# Mutating a nanobody against a Collinsella DUF961 protein

The target is a DUF961 domain-containing protein from Collinsella.

Target sequence, possibly a single domain: MAYKLDLNGHRFFLAGNSIAYEYDRATNQRTDKIEGVRFDVVDLQNGYEHLNVLVAGAPTLLFDPDNDEIPTGTEVVFTNLNARPYVGRNGRIAVTASADACRLANQQRGKE

Starting nanobody, numbered sequentially: EVQLVESGGGLVQAGGSLRLSCVASGITLSTFQGAWYRQPPGNERDWVATIIRTRPYYADSVKGRFTVSRDNAKNTLYLQMNSLEPEDTATYYCWDPRNQIWGQGTLVTVSS

Folding the sequences together gives this model.
Amino acid sequence: MAYKLDLNGHRFFLAGNSIAYEYDRATNQRTDKIEGVRFDVVDLQNGYEHLNVLVAGAPTLLFDPDNDEIPTGTEVVFTNLNARPYVGRNGRIAVTASADACRLANQQRGKE
Amino acid sequence: EVQLVESGGGLVQAGGSLRLSCVASGITLSTFQGAWYRQPPGNERDWVATIIRTRPYYADSVKGRFTVSRDNAKNTLYLQMNSLEPEDTATYYCWDPRNQIWGQGTLVTVSS
Repeated sequence: MAYKLDLNGHRFFLAGNSIAYEYDRATNQRTDKIEGVRFDVVDLQNGYEHLNVLVAGAPTLLFDPDNDEIPTGTEVVFTNLNARPYVGRNGRIAVTASADACRLANQQRGKE
Repeated sequence: EVQLVESGGGLVQAGGSLRLSCVASGITLSTFQGAWYRQPPGNERDWVATIIRTRPYYADSVKGRFTVSRDNAKNTLYLQMNSLEPEDTATYYCWDPRNQIWGQGTLVTVSS
């Protein structure tokens, strides 16, 4: 059982998005296999700290990381956001997070 | 009125090929990113393929058999499907993440 952070009611501004690749645990090396998309967001209710949220599966980007500038204040919403703390390599508390989906807050959620 | 319209579906024997098209009207398809999903009968919609710029990405179940491409001059996203299997039977949808719109779907039935 993993402990989870309660981020209910938190608002997030998008700072970036990029393709996430799987790592081979035996070699500790990045592979060419797509894991999904990593969203770098700013948590408005936690001192504007960054949170990196993995959305596994289809590599759907909201912005082109090479050619777009993300407008200031671009709010995003996650589906089933799950965040948990861990002790990082430097001994500090860090957060790992995942979600089922990420969308722009001003857009209607698509149906499954 | 803005819409995506898929075409090219139909009945095909296992081992056969089909080429799906997705034409946008009322908007220009994103030159950045486009995707194909499919919904097998009685199941949820599953990701099939995504093209980001010129780079294609595929679900494991279709790698080596399907090819996604885009023709910007024709405002059209394509899915070439080869070596079709009965498990590929589904309604195929195109998805434009930038505009957050789905197509109406085109049915593909693969008989054994």

All structures and binding effects here are computed predictions, and experiments might disagree.

## Candidate 1

Q: What do Thr50Arg and Ile52Val in CDR2, plus Pro97Asp in CDR3, do to the nanobody?

A: They are predicted to impair binding. Arg50 adds a hydrogen bond to the target's Pro59 backbone, and Val52 still packs against target Leu61. However, Asp97 gives up proline's contact with target Thr60, and framework Asp60 loses its salt bridge to target Lys33. The starting design remains the current lead.

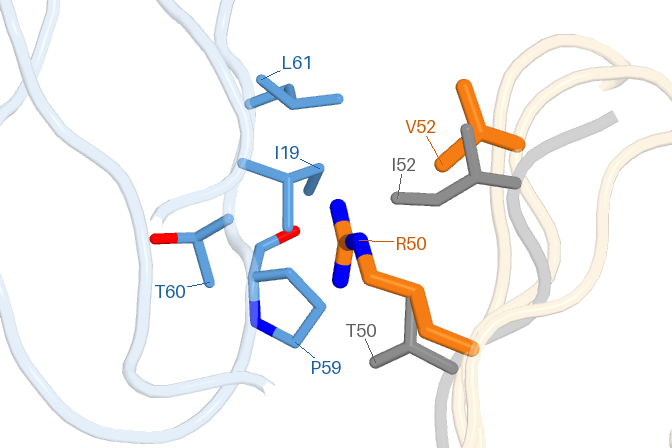
Thr50Arg and Ile52Val near target Pro59, Thr60 and Leu61, with old side chains gray, new ones orange and target residues blue. Each close-up shows one of several predicted models, with close polar atoms joined by dashes; the text goes by what most predictions agree on, which may be fewer bonds.

## Candidate 2

Q: How about Thr50Phe and Tyr57Phe in CDR2, with Gln100Asp in CDR3?

A: This is a better predicted binder and becomes the current lead. In a shifted pose, Phe50 spans target Ala58, Pro59 and Thr60, where threonine reached only Pro59. Phe57 adds target Ile19 to its Ile34 and Pro59 contacts, while Asp100 trades packing on target Gln107 for a hydrogen bond to the Gly110 backbone. Fuller coverage of a largely nonpolar patch plausibly helps.

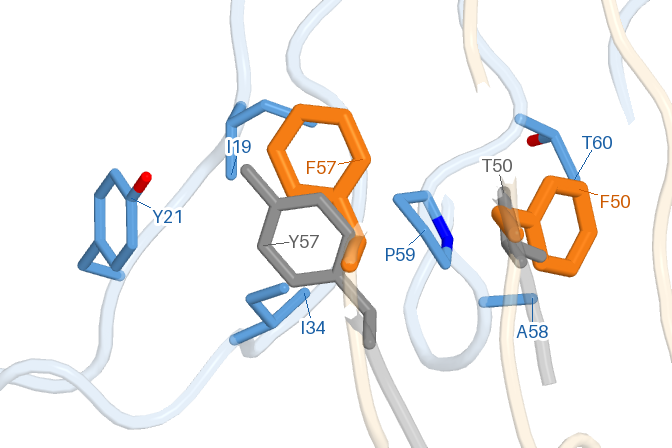
Tyr57Phe and Thr50Phe beside target Ile19, Ile34, Ala58, Pro59 and Thr60.

## Candidate 3

Q: What follows from Phe32Leu in CDR1, Ile52Ala and Asp100Glu?

A: The candidate ranks far lower, with no reliable binding pose. In the current lead, Phe32 rests against target Leu62, Phe63 and Asp64, and Ile52 against Leu61. Shrinking both may leave too little packing.

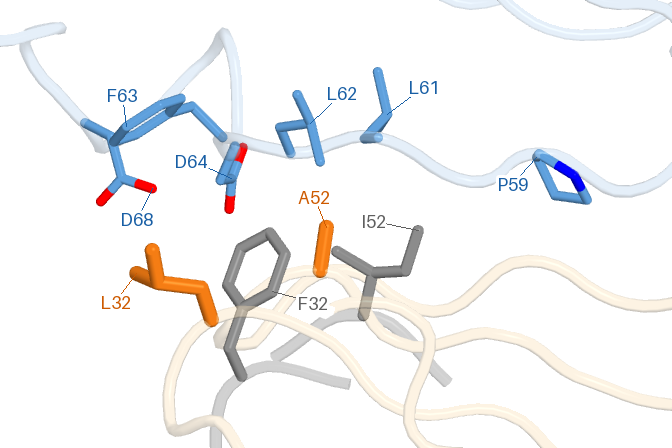
Phe32Leu and Ile52Ala near target Leu61, Leu62, Phe63 and Asp64.

## Candidate 4

Q: And Phe32Tyr and Ile52Tyr, with Arg98Gln in CDR3?

A: A much weaker binder is expected, and its placement is uncertain. The tyrosines might crowd the target around Leu61, and the mutation at 98 replaces an arginine that hydrogen-bonds to the target's Leu62 backbone.

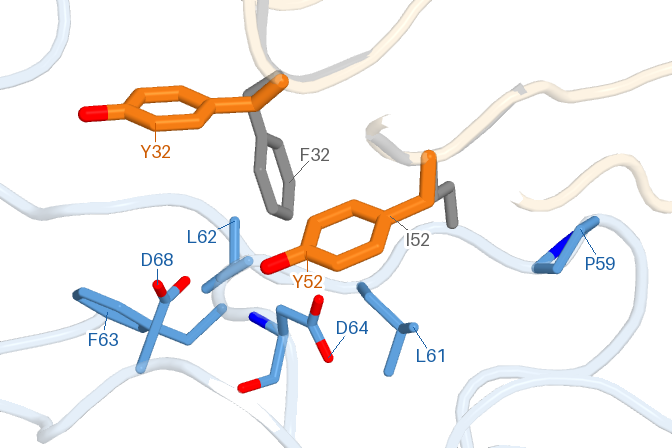
Phe32Tyr and Ile52Tyr overlaid on the earlier pose, near target Leu61 to Asp64.

## Candidate 5

Q: How do Gln33Ile in CDR1, Arg55Tyr in CDR2 and Pro97Tyr fare?

A: They are far inferior by the score, and no dependable pose emerges. Gln33 only grazed target Leu61, and Pro97 made a backbone hydrogen bond to target Gln107. Arg55 formed salt bridges with target Asp64 and Asp66, which neutral tyrosine cannot replace.

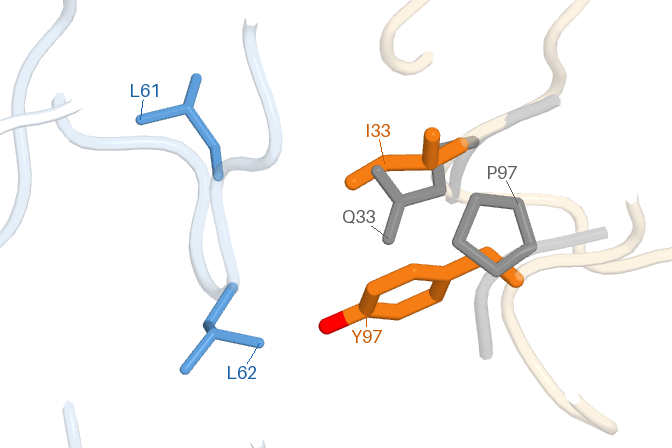
Pro97Tyr and Gln33Ile overlaid on the earlier pose, beside target Leu61 and Leu62.

## Candidate 6

Q: What about Gly34Met in CDR1, with Phe50Thr, Ile52Arg and Asp100Gln?

A: Predicted binding is greatly impaired. The pose moves, leaving Thr50 and Arg52 with glancing contacts where their nonpolar predecessors packed against the target. Gln100 lacks the hydrogen bond to target Gly110, and Met34 finds no steady partner.

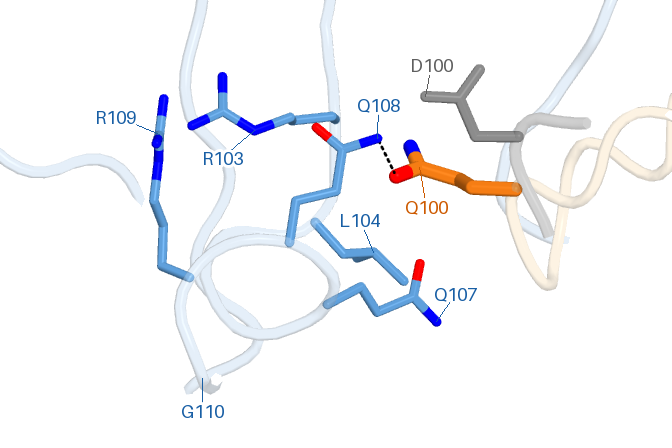
Asp100Gln near target Gln107, Gln108, Arg109 and Gly110.

## Candidate 7

Q: What happens with Arg53Phe in CDR2, Phe57Tyr, and Ile101Leu in CDR3?

A: The result is a much poorer predicted binder. Tyr57 keeps phenylalanine's contacts, and Ile101 had little contact to lose. The likelier cause is Phe53, which forfeits arginine's salt bridges to target Asp64 and Asp68.

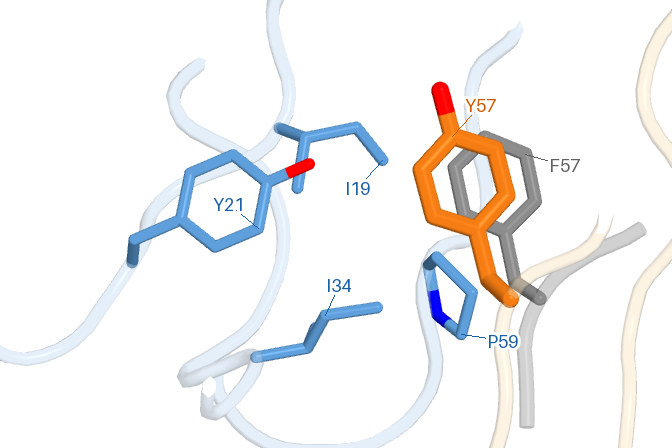
Phe57Tyr beside target Ile19, Tyr21, Ile34 and Pro59.

## Candidate 8

Q: Where do Phe50Gln, Arg53Tyr and Ile101Thr land?

A: They rank far below the current lead. Gln50 hydrogen-bonds to the target's Pro59 backbone but stops packing on Ala58 and Thr60. Tyr53 merely brushes target Asp64 and Asn67, and Thr101 has no steady contact. The new bond apparently cannot offset the lost packing and charge pairing.

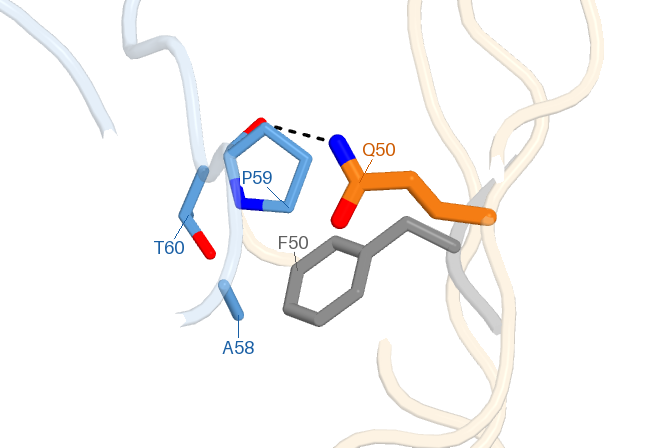
Phe50Gln beside target Ala58, Pro59 and Thr60.

## Candidate 9

Q: What comes of Phe32Lys, Phe50Asn, Arg53Lys and Asp100Thr?

A: Binding is expected to be far weaker, and the complex cannot be modelled with confidence. Lys53 preserves the positive charge, but both packing rings give way to polar side chains, which probably suit those surfaces poorly.

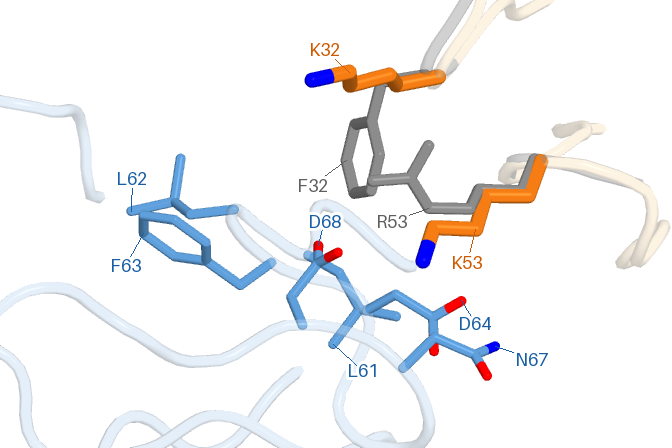
Phe32Lys and Arg53Lys overlaid on the earlier pose, near target Leu62, Phe63, Asp64 and Asp68.

## Candidate 10

Q: How does the nanobody respond to Phe57Asn, Arg98His and Ile101Arg?

A: It is inferior by the score. Small, polar Asn57 abandons target Ile19, Ile34 and Pro59, and as the pose shifts, framework Trp47 leaves target Ala58 and Pro59. His98 hydrogen-bonds to the target backbone at Leu61 instead of Leu62, while Arg101 has no steady partner.

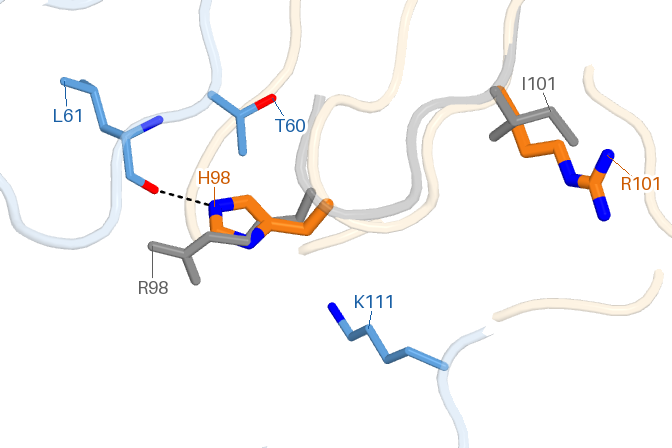
Arg98His and Ile101Arg near target Thr60, Leu61 and Lys111, with the old binder overlaid on the new pose.

## Candidate 11

Q: What if Phe32Leu, Arg55Val and Phe57Leu are combined?

A: This candidate ranks much lower, without a trustworthy pose. Valine cannot form Arg55's salt bridges to target Asp64 and Asp66, and the leucines offer less packing surface than the rings. Any of these could contribute.

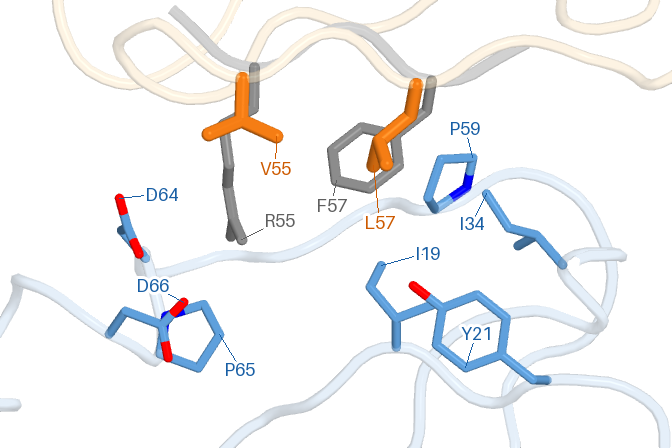
Phe57Leu and Arg55Val near target Ile19, Ile34, Pro59, Asp64 and Asp66.

## Candidate 12

Q: What is the effect of Phe50Tyr, Ile52Val, Pro97Ile and Arg98Ile?

A: They are predicted to impair binding severely. Tyr50 loses target Ala58, and Ile98 lacks arginine's hydrogen bond to target Leu62. Yet Val52 adds packing on target Asp64 and Ile97 on Thr60, so the contacts explain the large drop only partly.

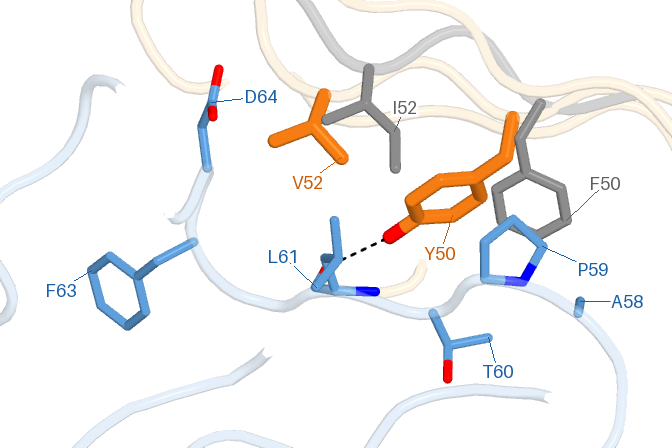
Phe50Tyr and Ile52Val near target Ala58 to Leu61 and Asp64.

## Candidate 13

Q: How about Phe32Tyr and Pro97Tyr, with Tyr58Val in CDR2?

A: This is a poorer predicted binder. Tyr32 exchanges phenylalanine's packing for hydrogen bonds to the target backbone at Leu61 and Asp64, perhaps an unfavorable trade, and Arg98 loses its bond to target Leu62. Val58 skims target Ile34, while Tyr97 packs on target Arg109 and Asp100 forms a salt bridge with it.

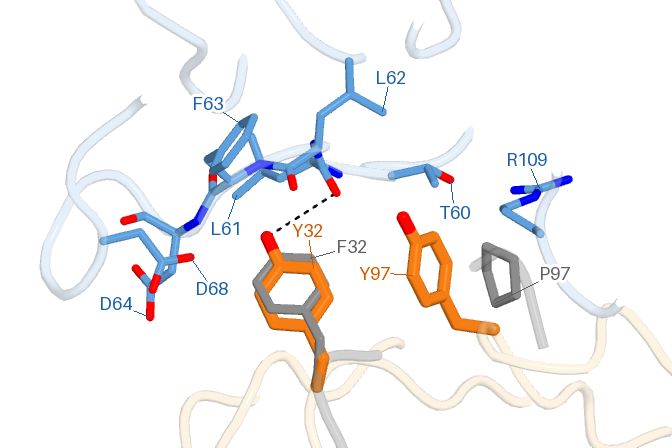
Phe32Tyr and Pro97Tyr near target Leu61 to Asp64 and Arg109.

## Candidate 14

Q: What do Ile52Leu, Thr54Asp and Arg55Lys in CDR2 do alongside Pro97Tyr?

A: They are superior by the score, and all carry forward into the current lead. Lys55 preserves the salt bridges to target Asp64 and Asp66, and Leu52 packs on Asp64 instead of Leu61. Asp54 makes no steady contact, and Tyr97 only grazes target Leu61 and Leu62. These contacts do not clearly explain the gain.

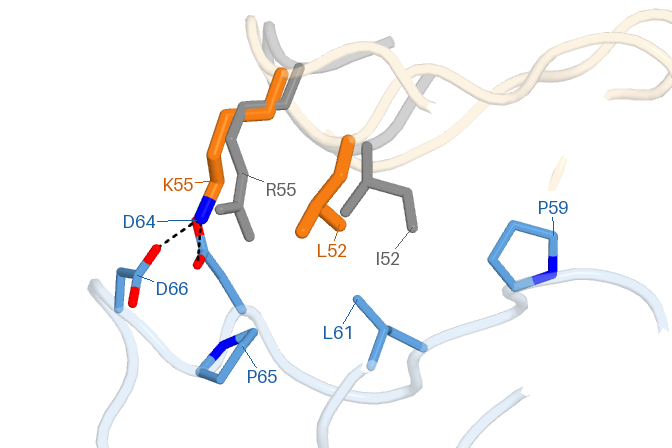
Arg55Lys and Ile52Leu near target Leu61, Asp64 and Asp66.

## Candidate 15

Q: What about Thr28Ile and Thr31Asp in CDR1, with Phe50Thr?

A: The combination is expected to be a weaker binder. Neither CDR1 position engages the target steadily, before or after. Suspicion falls on Thr50, which just brushes target Pro59 where the ring covered Ala58 through Thr60.

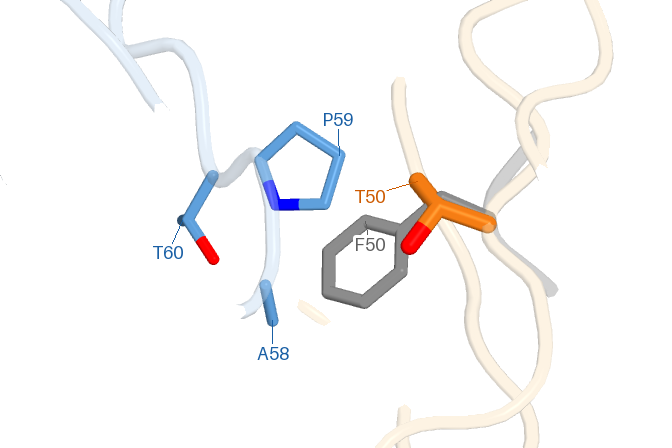
Phe50Thr beside target Ala58, Pro59 and Thr60.

## Candidate 16

Q: How do Phe32Gln, Phe50Val and Arg53Glu compare with the current lead?

A: They rank lower. Gln32 loses the packing on target Leu62 through Asp64, and Val50 retains only target Pro59. Glu53 puts a negative charge beside target Asp64 and Asp68, probably turning attraction into repulsion.

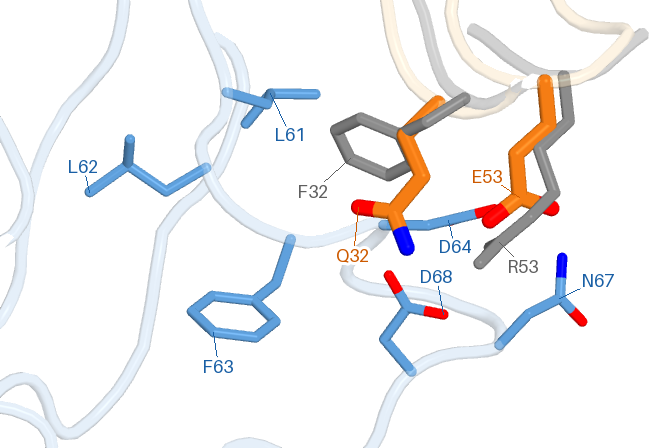
Arg53Glu and Phe32Gln near target Leu62, Phe63, Asp64 and Asp68.

## Candidate 17

Q: What happens with Thr31Asp, Gly34Thr and Phe57Met?

A: Binding is predicted to improve, and these mutations are kept. Met57 packs against target Ile19, Ile34 and Pro59, whereas Phe57 in the current lead has slipped off Pro59. Tyr97 also gains target Thr60. Flexible methionine may fit this patch better, though Asp31 and Thr34, which make no steady contacts, could help indirectly.

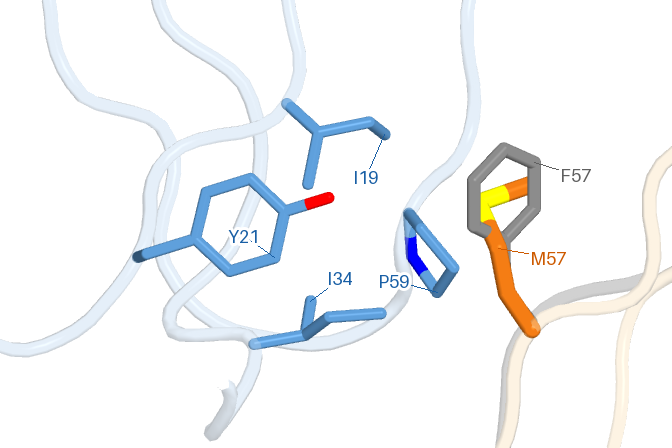
Phe57Met beside target Ile19, Tyr21, Ile34 and Pro59.

## What this target wants

Candidate 17 is the best design overall, ranking far above the start with a confidently predicted interface.

Final sequence: EVQLVESGGGLVQAGGSLRLSCVASGITLSDFQTAWYRQPPGNERDWVAFILRDKPMYADSVKGRFTVSRDNAKNTLYLQMNSLEPEDTATYYCWDYRNDIWGQGTLVTVSS

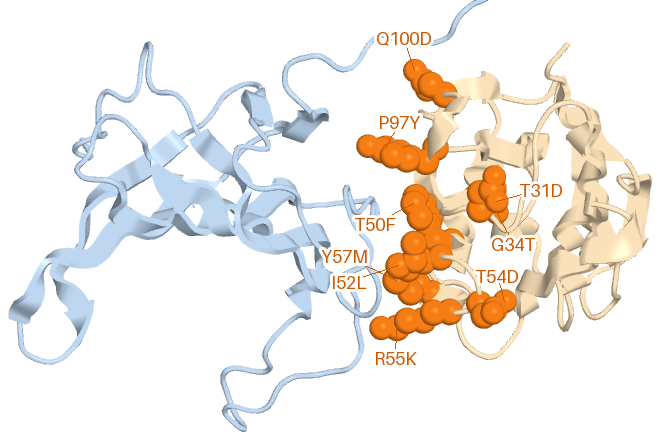
The final complex, with the target pale blue, the binder pale orange and side chains that differ from the start as orange spheres.

The predictions favor broad nonpolar packing on the target's Ala58 to Asp64 loop and nearby Ile19 and Ile34. On the binder, that means phenylalanine at 32 and 50, leucine at 52, methionine or phenylalanine at 57, and framework Trp47. Tyr97 adds packing on target Thr60, and Gln33 hydrogen-bonds to the target's Leu61 backbone.

They also favor complementary charges: binder Arg53 facing target Asp64 and Asp68, lysine or arginine at 55 near target Asp64 and Asp66, and binder Asp100 pairing with target Arg109.

The predictions argue against smaller or more polar replacements for Phe32 and Phe50, even ones that add hydrogen bonds, and against neutral or acidic residues at 53. Because mutations always came in groups, each individual preference remains an inference.